# Designing a minibinder for odorant-binding protein 76a

The target is odorant-binding protein 76a, isoform A, from Sophophora.

Target sequence: MNQWVIAIILQAMGLLLRDPVSAMTMDQFTTSLDTLRAGCAPKFKIEPATLDRLRMGDFSQEATQDVMCYAKCICLMVGTVNKKGDFNAAKAIAQLPHLVPAELLDVSTRAINACKDEYKNYKDSCEKVYKTAKCVGANGEGKLMFP

Starting binder sequence: NRIREAFEAAEKFFDSIQEIALNVDSEKREEIEKKLRELDEVFERTERTLEEIEEEEEHHHHHDDDDEELMIVKRIFIGLRIAFRLLANYVEMQ

Folding the sequences together gives this model.
């Protein structure tokens, strides 16, 4: 049991052990998405097929509250939203070089800027975060993946 | 300087996260949750300090070495925040 928890922490610390001269690879990025998912998905009732669609940027289906709060759990982990679900676009952009491969920097920045005020249209903290993620996905030019 | 203080804080966070993780199954849940809340507050203060340092760097543009050190310490804190949240989520599921 303690080994499982330590293994999760070591996976997260992999960002710290990455060669600082090298940009994040797509394989490292994909691994980080799986790590984030593992930290949040068990807390919610979400069908595996729904998680597969979100990974591919498909936010077209009606989201349950569980799906919306999953998105909030992810974004709280990354630190791009506060507990009220308010999105901090400047922080999200500043963190991009540490979280995504270089090839995704430009499209991610454009998508985040296009969606920086989306959360202001909603009251529920989970819905704020989910709708921001949906907006970012829609502006991702088919290239962005969600955990 | 304040960047060195950030590196020292990162070391303390790593030690605290590791200590909690090693003892999560052997200590009372209430004690673990208290430790996690205390650590969360310290994390928030440290992240604000890093944001203030970053804003000062934008206004005064120091040497490239200072910018590189700030980038490294910010990467460390991103990883630590994720590790901390993974641990907290594990505790919630227990």
């Amino acid at each position: 049991m303690n080994q499982w928890v330590i293994a999760i922490i070591l996976q997260a610390m992999g960002l710290l052990l990455r060669d600082p001269v090298s940009a994040m690879t797509m394989d490292q990025f994909t691994t980080s998405l799986d790590t984030l998912r593992a930290g949040c998905a068990p807390k919610f009732k979400i069908e595996p097929a729904t998680l597969d669609r979100l990974r591919m940027g498909d936010f077209s289906q009606e989201a349950t509250q569980d799906v919306m709060c999953y998105a909030k759990c992810i974004c709280l982990m990354v630190g791009t939203v506060n507990k009220k679900g308010d999105f901090n676009a400047a922080k999200a952009i500043a963190q991009l070089p540490h979280l995504v491969p270089a090839e995704l920097l430009d499209v991610s920045t454009r998508a985040i800027n296009a969606c920086k005020d989306e959360y202001k249209n909603y009251k529920d903290s989970c819905e704020k975060v989910y709708k921001t993620a949906k907006c970012v996905g829609a502006n991702g030019e088919g290239k962005l993946m969600f955990p | 300087n304040r960047i060195r203080e950030a590196f020292e804080a990162a070391e303390k966070f790593f030690d605290s996260i590791q200590e909690i993780a090693l003892n999560v199954d052997s200590e009372k849940r209430e004690e673990i949750e208290k430790k996690l809340r205390e650590l969360d507050e310290v994390f928030e203060r440290t992240e604000r300090t890093l944001e203030e340092i970053e804003e000062e760097e934008e206004h005064h543009h120091h040497h490239d070495d200072d910018d590189e050190e700030l980038m490294i310490v910010k990467r460390i804190f991103i990883g630590l925040r994720i590790a901390f949240r993974l641990l907290a989520n594990y505790v919630e599921m227990q």

All structures and binding effects described here are computed, not measured.

## Trial 1: L22P+I78F+N89Q

What does L22P+I78F+N89Q do to the starting design?

The model finds it much less likely to bind, so the starting design remains the template, the best so far. There, binder Ile78 rests against target Gln95 and His98, while binder Asn89 hydrogen-bonds to the target's Lys43 and Gly39 backbone. The variant cannot be placed reliably. Proline may disturb helix 1, but no replacement is tested alone.

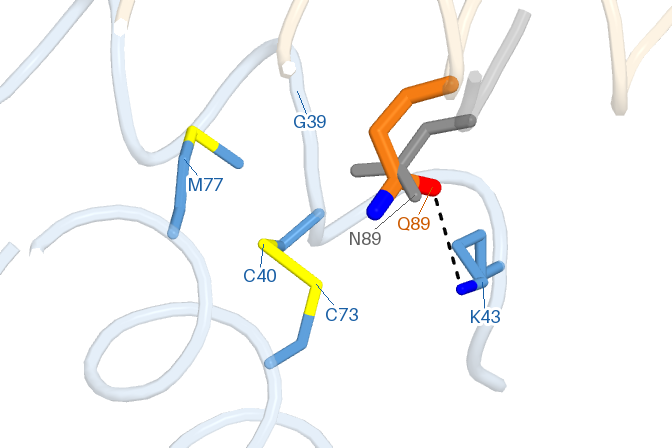
N89Q near target Gly39 and Lys43, with the old side chain gray, the new one orange and target residues blue. Throughout, dashed lines are the polar contacts of just the one model drawn; a bond that most other predictions lack is treated as absent in the text.

## Trial 2: R75K+I78N+L86F

How does R75K+I78N+L86F fare?

Predicted binding becomes far less likely, with no dependable arrangement. On the template's helix 3, Arg75 and Ile78 meet target His98, and Leu86 meets target Ile8, Gly39 and Met77. Polar asparagine or bulky phenylalanine may spoil this packing.

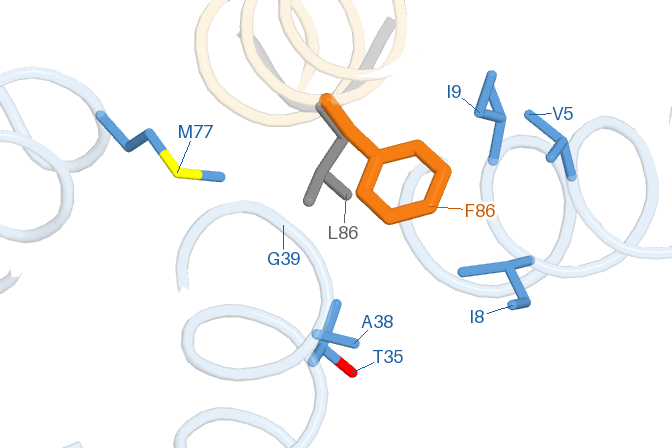
L86F beside target Ile8, Gly39 and Met77.

## Trial 3: G79W+L80W

What follows from G79W+L80W?

The design is less likely to bind, by the model, and its placement is uncertain. Binder Gly79 and Leu80 only graze target Met13, yet there may be too little room for tryptophans.

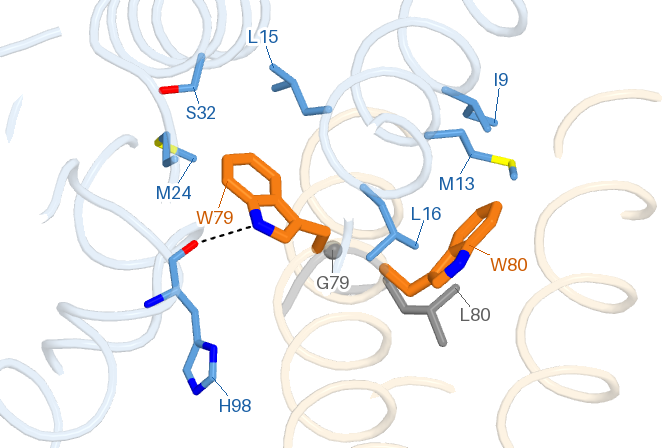
G79W+L80W near target Met13 and Leu16.

## Trial 4: E44V+E47R+R85L

What is the effect of E44V+E47R+R85L?

The computed chance of binding drops sharply, and no convincing complex forms. The template's Glu47, on helix 2, makes a salt bridge with target Lys91, and its Arg85 lies against target Met77. Reversing the charge at position 47 could create repulsion, though the other replacements may contribute.

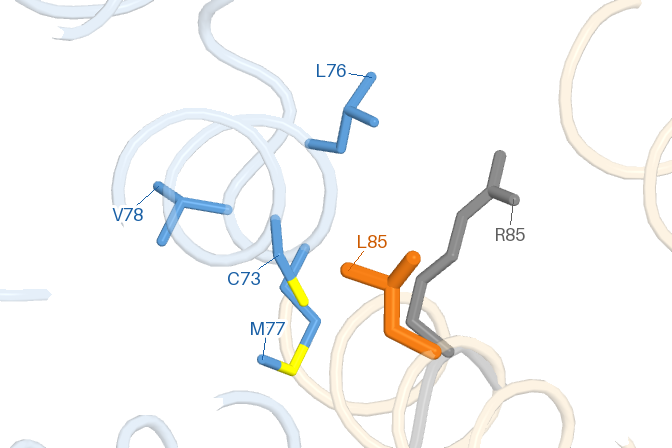
R85L laid onto the earlier design's pose, near target Leu76 and Met77.

## Trial 5: R75Q

What happens with R75Q alone?

By the model, this design is more likely to bind, and it becomes the template. Binder Arg75 touches target Pro20 and His98 but sits near the similarly charged target Arg18. Glutamine keeps the Pro20 contact and hydrogen-bonds to the target's Arg18, His98 and Leu15 backbone. Trading repulsion for neutral hydrogen bonding plausibly explains the gain.

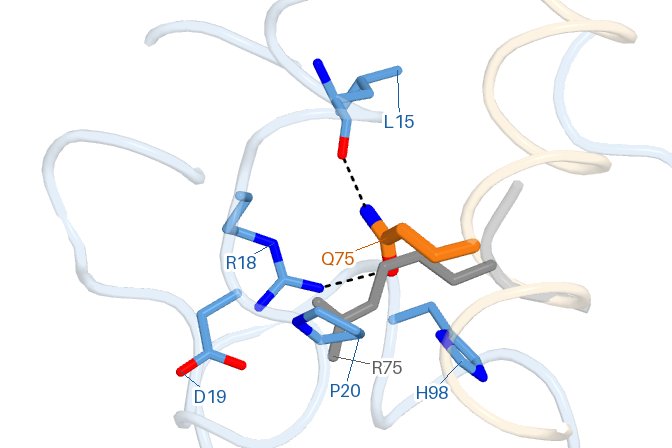
R75Q among target Leu15, Arg18, Pro20 and His98.

## Trial 6: L86I

How does the template respond to L86I?

It becomes less likely to bind in the model, so leucine stays. Both side chains touch target Ile8, Gly39 and Met77, leaving no local explanation. Elsewhere, binder Tyr90 loses contact with target Trp4, which may contribute.

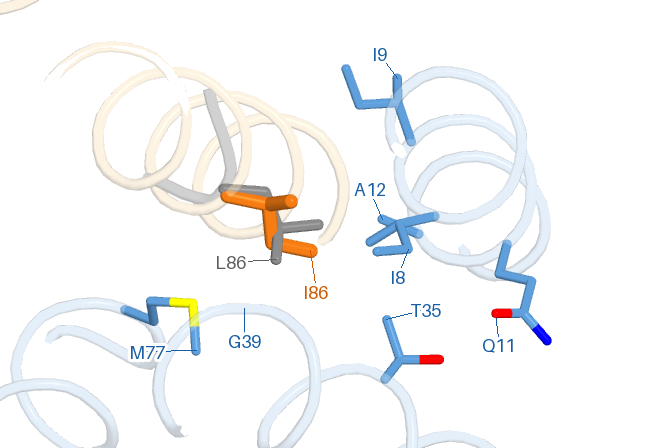
L86I facing target Ile8, Gly39 and Met77.

## Trial 7: A21F+M71Y

What comes of A21F+M71Y?

The model rates binding much less likely and settles on no clear placement. In the template, binder Ala21 brushes target Val5, and binder Met71 leans on target His98. Either aromatic ring might crowd its site.

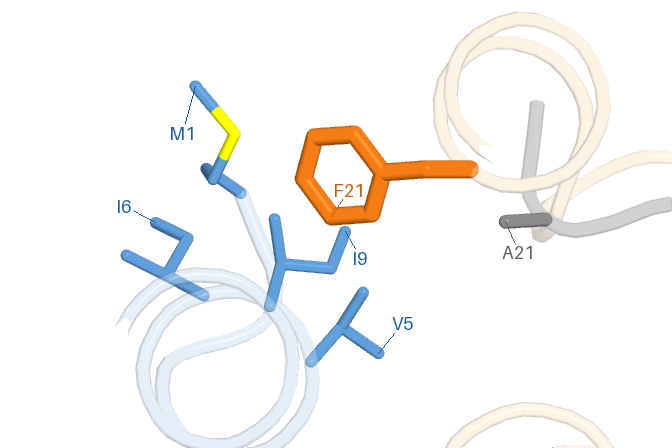
A21F near target Val5 and Ile6.

## Trial 8: K74L

Does K74L change the prediction?

Yes, modelled binding is far less likely, with no trustworthy pose. Binder Lys74 lies against target His98. Shorter, branched leucine may fail to reproduce that contact, or the lost charge may matter.

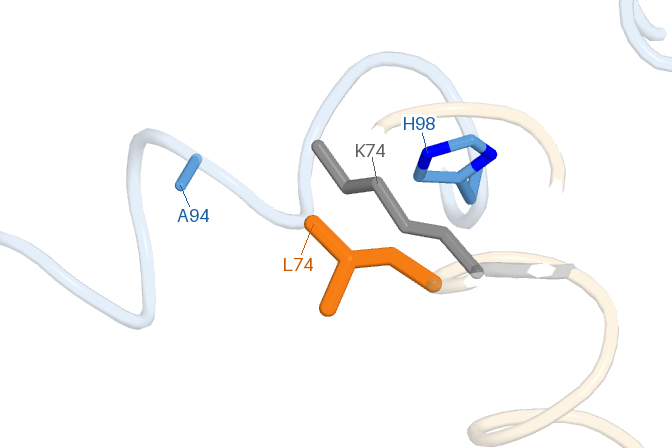
K74L beside target Ala94 and His98.

## Trial 9: E92M

Where does E92M leave the design?

It is much less likely to bind, by the model, and the complex is poorly defined. Binder Glu92 forms a salt bridge with target Lys43 that uncharged methionine cannot make, suggesting that this pairing is important.

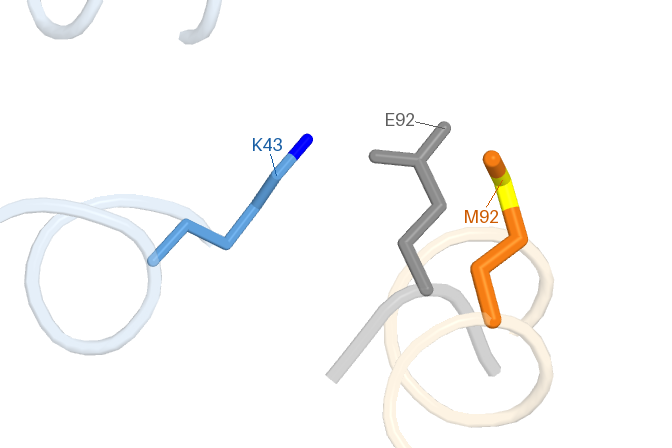
E92M laid onto the earlier design's pose, beside target Lys43.

## Trial 10: D25H+K74D

How does D25H+K74D compare with the template?

Binding is predicted to be far less likely, and no reliable pose emerges. The template's Asp25 hydrogen-bonds to target Asn2, and its Lys74 touches target His98. As with K74L, losing lysine may hurt, though here that effect is not isolated.

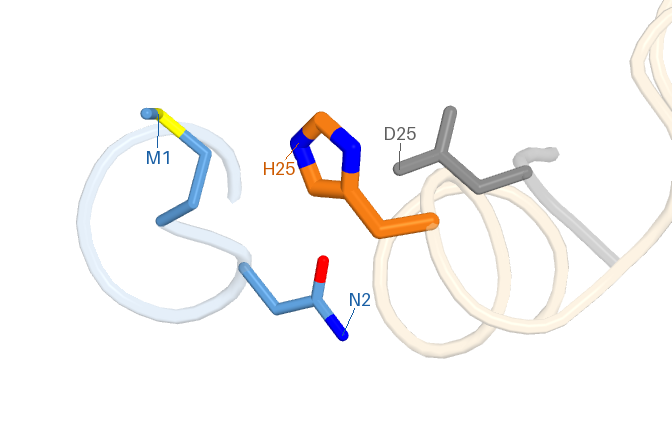
D25H near target Met1 and Asn2.

## Trial 11: L22F+R85Y+L86I

What does L22F+R85Y+L86I bring?

The model judges it more likely to bind, and all three replacements enter the template. Binder Phe22 reaches target Met1, where leucine has no lasting contact. Binder Tyr85 keeps arginine's contact with target Met77 and adds Leu76, while binder Ile86 keeps target Ile8 but loses Gly39 and Met77. Binder Arg81 shifts its hydrogen bond from the target's Val78 backbone to that of Leu76 and loses its bond to Gln95.

Since L86I alone is unfavorable, the gain probably involves one or both aromatic rings covering nonpolar surface.

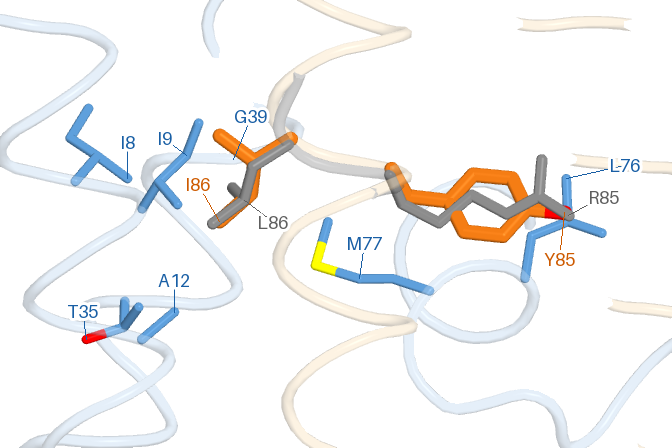
R85Y+L86I near target Ile8, Leu76 and Met77.

## Trial 12: Q18L+F43L

What results from Q18L+F43L?

Binding is more likely, by the model, and both replacements carry forward. Neither position steadily touches the target before or after, so direct contacts do not explain this. Binder Ile17 now meets target Ile9, perhaps because the helices settle differently.

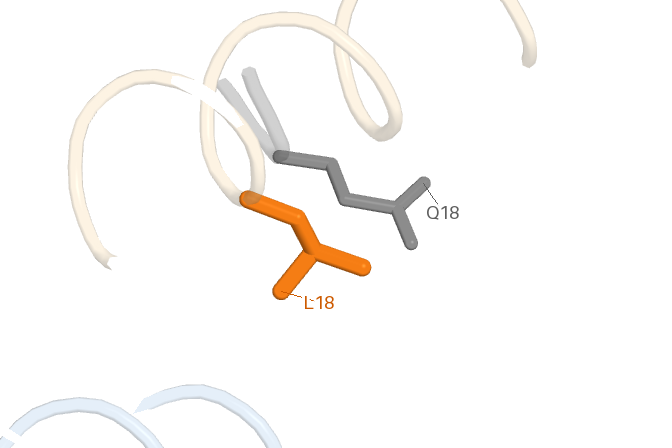
Q18L, with no target residue close enough to be drawn.

## Trial 13: F14R+I17V

How does F14R+I17V turn out?

The design is about as likely to bind in the model, and the template is kept. Binder Arg14 retains phenylalanine's contact with target Met13 but loses Leu10, and binder position 17 moves from target Ile9 to Met13. New packing elsewhere, including binder Leu87 against target Ile9, may compensate.

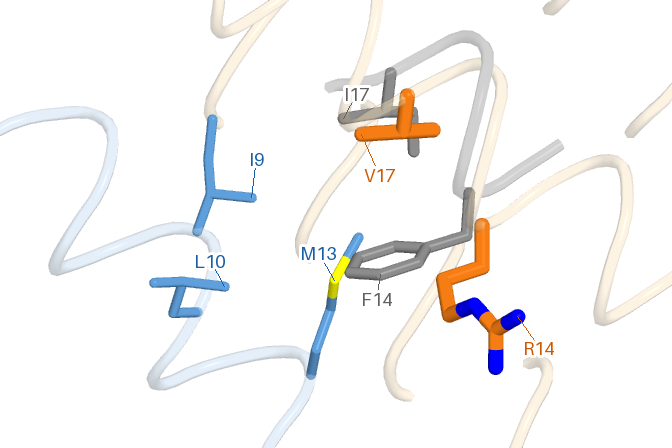
F14R+I17V beside target Ile9, Leu10 and Met13.

## Trial 14: Q75R+Y85R+I86L

What happens when Q75R+Y85R+I86L restores three starting residues?

The predicted likelihood of binding falls steeply. Binder position 85 loses target Leu76, and binder Met71 loses target Pro20. Yet binder Leu86 adds target Gly39 and Met77, and binder Arg75 still hydrogen-bonds to target His98, so contacts explain the drop only partly. The result agrees with trials 5 and 11, where the favored designs lose these arginines.

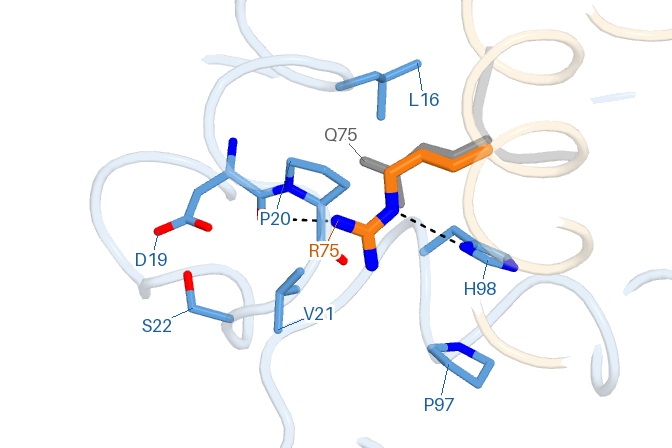
Q75R among target Leu16, Asp19, Pro20 and His98.

## Trial 15: M71E+R81Q

What does the model make of M71E+R81Q?

It finds binding much less likely. The template's Met71 touches target Pro20 and His98, while its Arg81 lies against target Met77 and Gly79 and hydrogen-bonds to the Met77 backbone. Neither new residue holds a steady contact, and binder Tyr85 loses target Leu76. Glutamate may be too polar for its site, and glutamine too short.

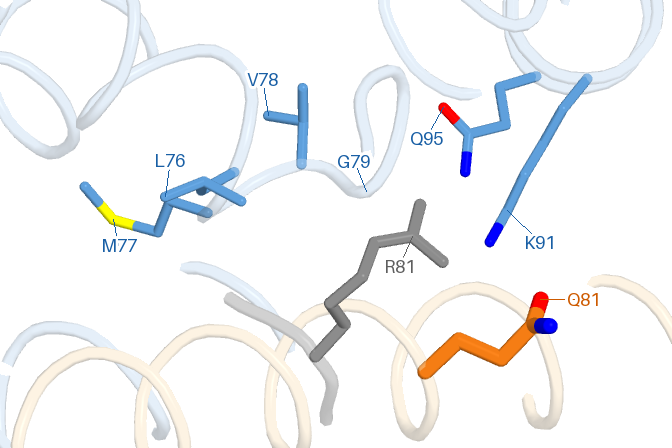
R81Q near target Met77, Gly79 and Lys91.

## Trial 16: D25S+N89S

What is the outcome of D25S+N89S?

This variant is less likely to bind, by the model. Binder position 25 gives up its faint contact with target Met1 and Asn2. Binder Ser89 still touches target Lys43 but lacks asparagine's hydrogen bonds to that lysine and the Gly39 backbone, probably for want of reach.

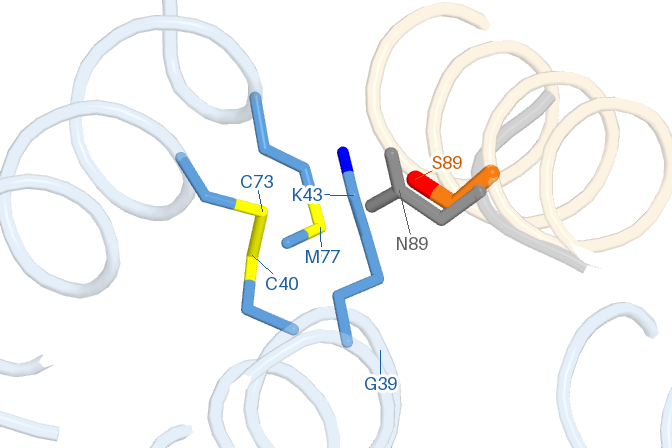
N89S beside target Gly39 and Lys43.

## Trial 17: F22Y+A83R+M93Q

How does the design do with F22Y+A83R+M93Q?

Computed binding is far less likely, with no credible placement. The template's Phe22 touches target Ile6, its Ala83 target Met13, and its Met93 target Pro42 and Lys43. Each replacement adds polarity to a packing contact, which may be the shared problem.

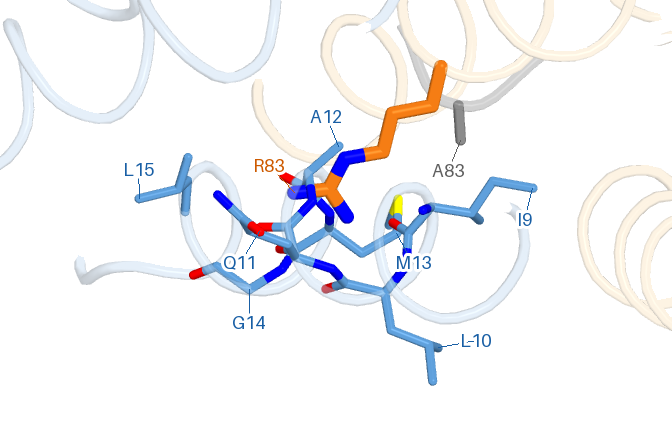
A83R laid onto the earlier design's pose, near target Ala12 and Met13.

## Trial 18: F14D+N23L+A83L

What changes with F14D+N23L+A83L?

The model makes binding much less likely and leaves the pose unresolved. The template's Phe14 covers target Leu10 and Met13, its Ala83 also meets Met13, and its Asn23 has no steady partner. Burying aspartate's charge or crowding the alanine site could be responsible.

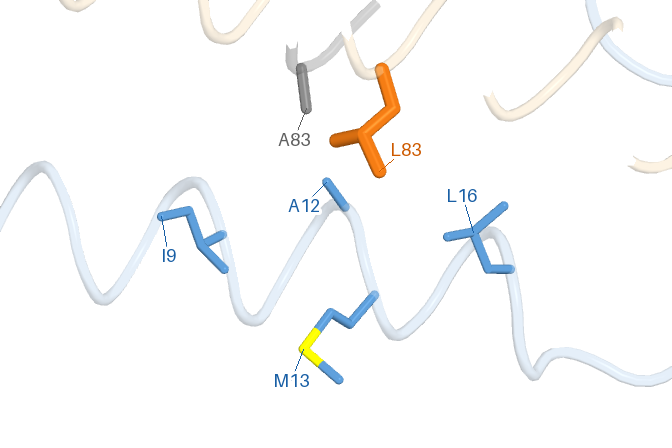
A83L near target Ile9, Ala12, Met13 and Leu16.

## The resulting design: Q18L+L22F+F43L+R75Q+R85Y+L86I

The best design is the template from trial 12, which also carries the replacements from trials 5 and 11. By the model, it is far more likely to bind than the start, and its interface is predicted with confidence.

Final binder sequence: NRIREAFEAAEKFFDSILEIAFNVDSEKREEIEKKLRELDEVLERTERTLEEIEEEEEHHHHHDDDDEELMIVKQIFIGLRIAFYILANYVEMQ

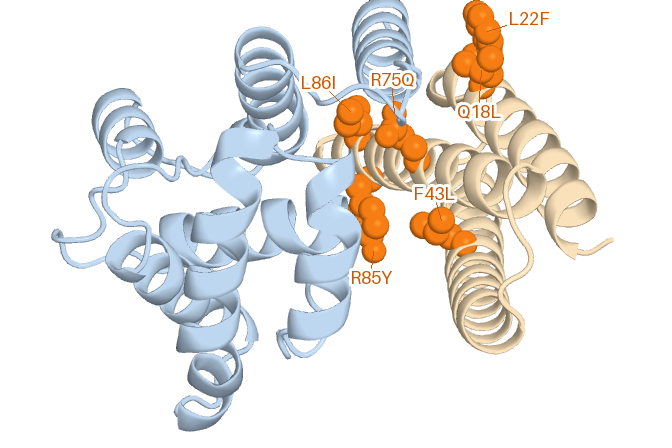
The whole final complex, with the target pale blue, the binder pale orange and side chains that differ from the start as orange spheres.

## What does this target want from a binder?

The predictions favor an interface carried by binder helix 3. The clearest evidence, from single replacements, supports neutral, hydrogen-bonding Gln75 near target Arg18 and His98, acidic Glu92 opposite target Lys43, and lysine over leucine at binder position 74.

Combined replacements suggest, less firmly, that the binder benefits from nonpolar Met71 and Ile78 by target His98, aromatic Tyr85 on target Leu76 and Met77, and Arg81 and Asn89 long enough to hydrogen-bond to the target backbone. On helix 1, Phe14, Ile17 and Phe22 cover the target's hydrophobic N-terminal helix, with some latitude at 14 and 17. On helix 2, Asp40 and Glu47 pair with target Lys83 and Lys91. Binder Ile86 is favored only alongside other replacements.

The predictions argue against removing the charge at binder position 92 and, more tentatively, against reversing it at 47, adding bulk at 21, 79, 80 or 83, or placing acids at 14 or 71.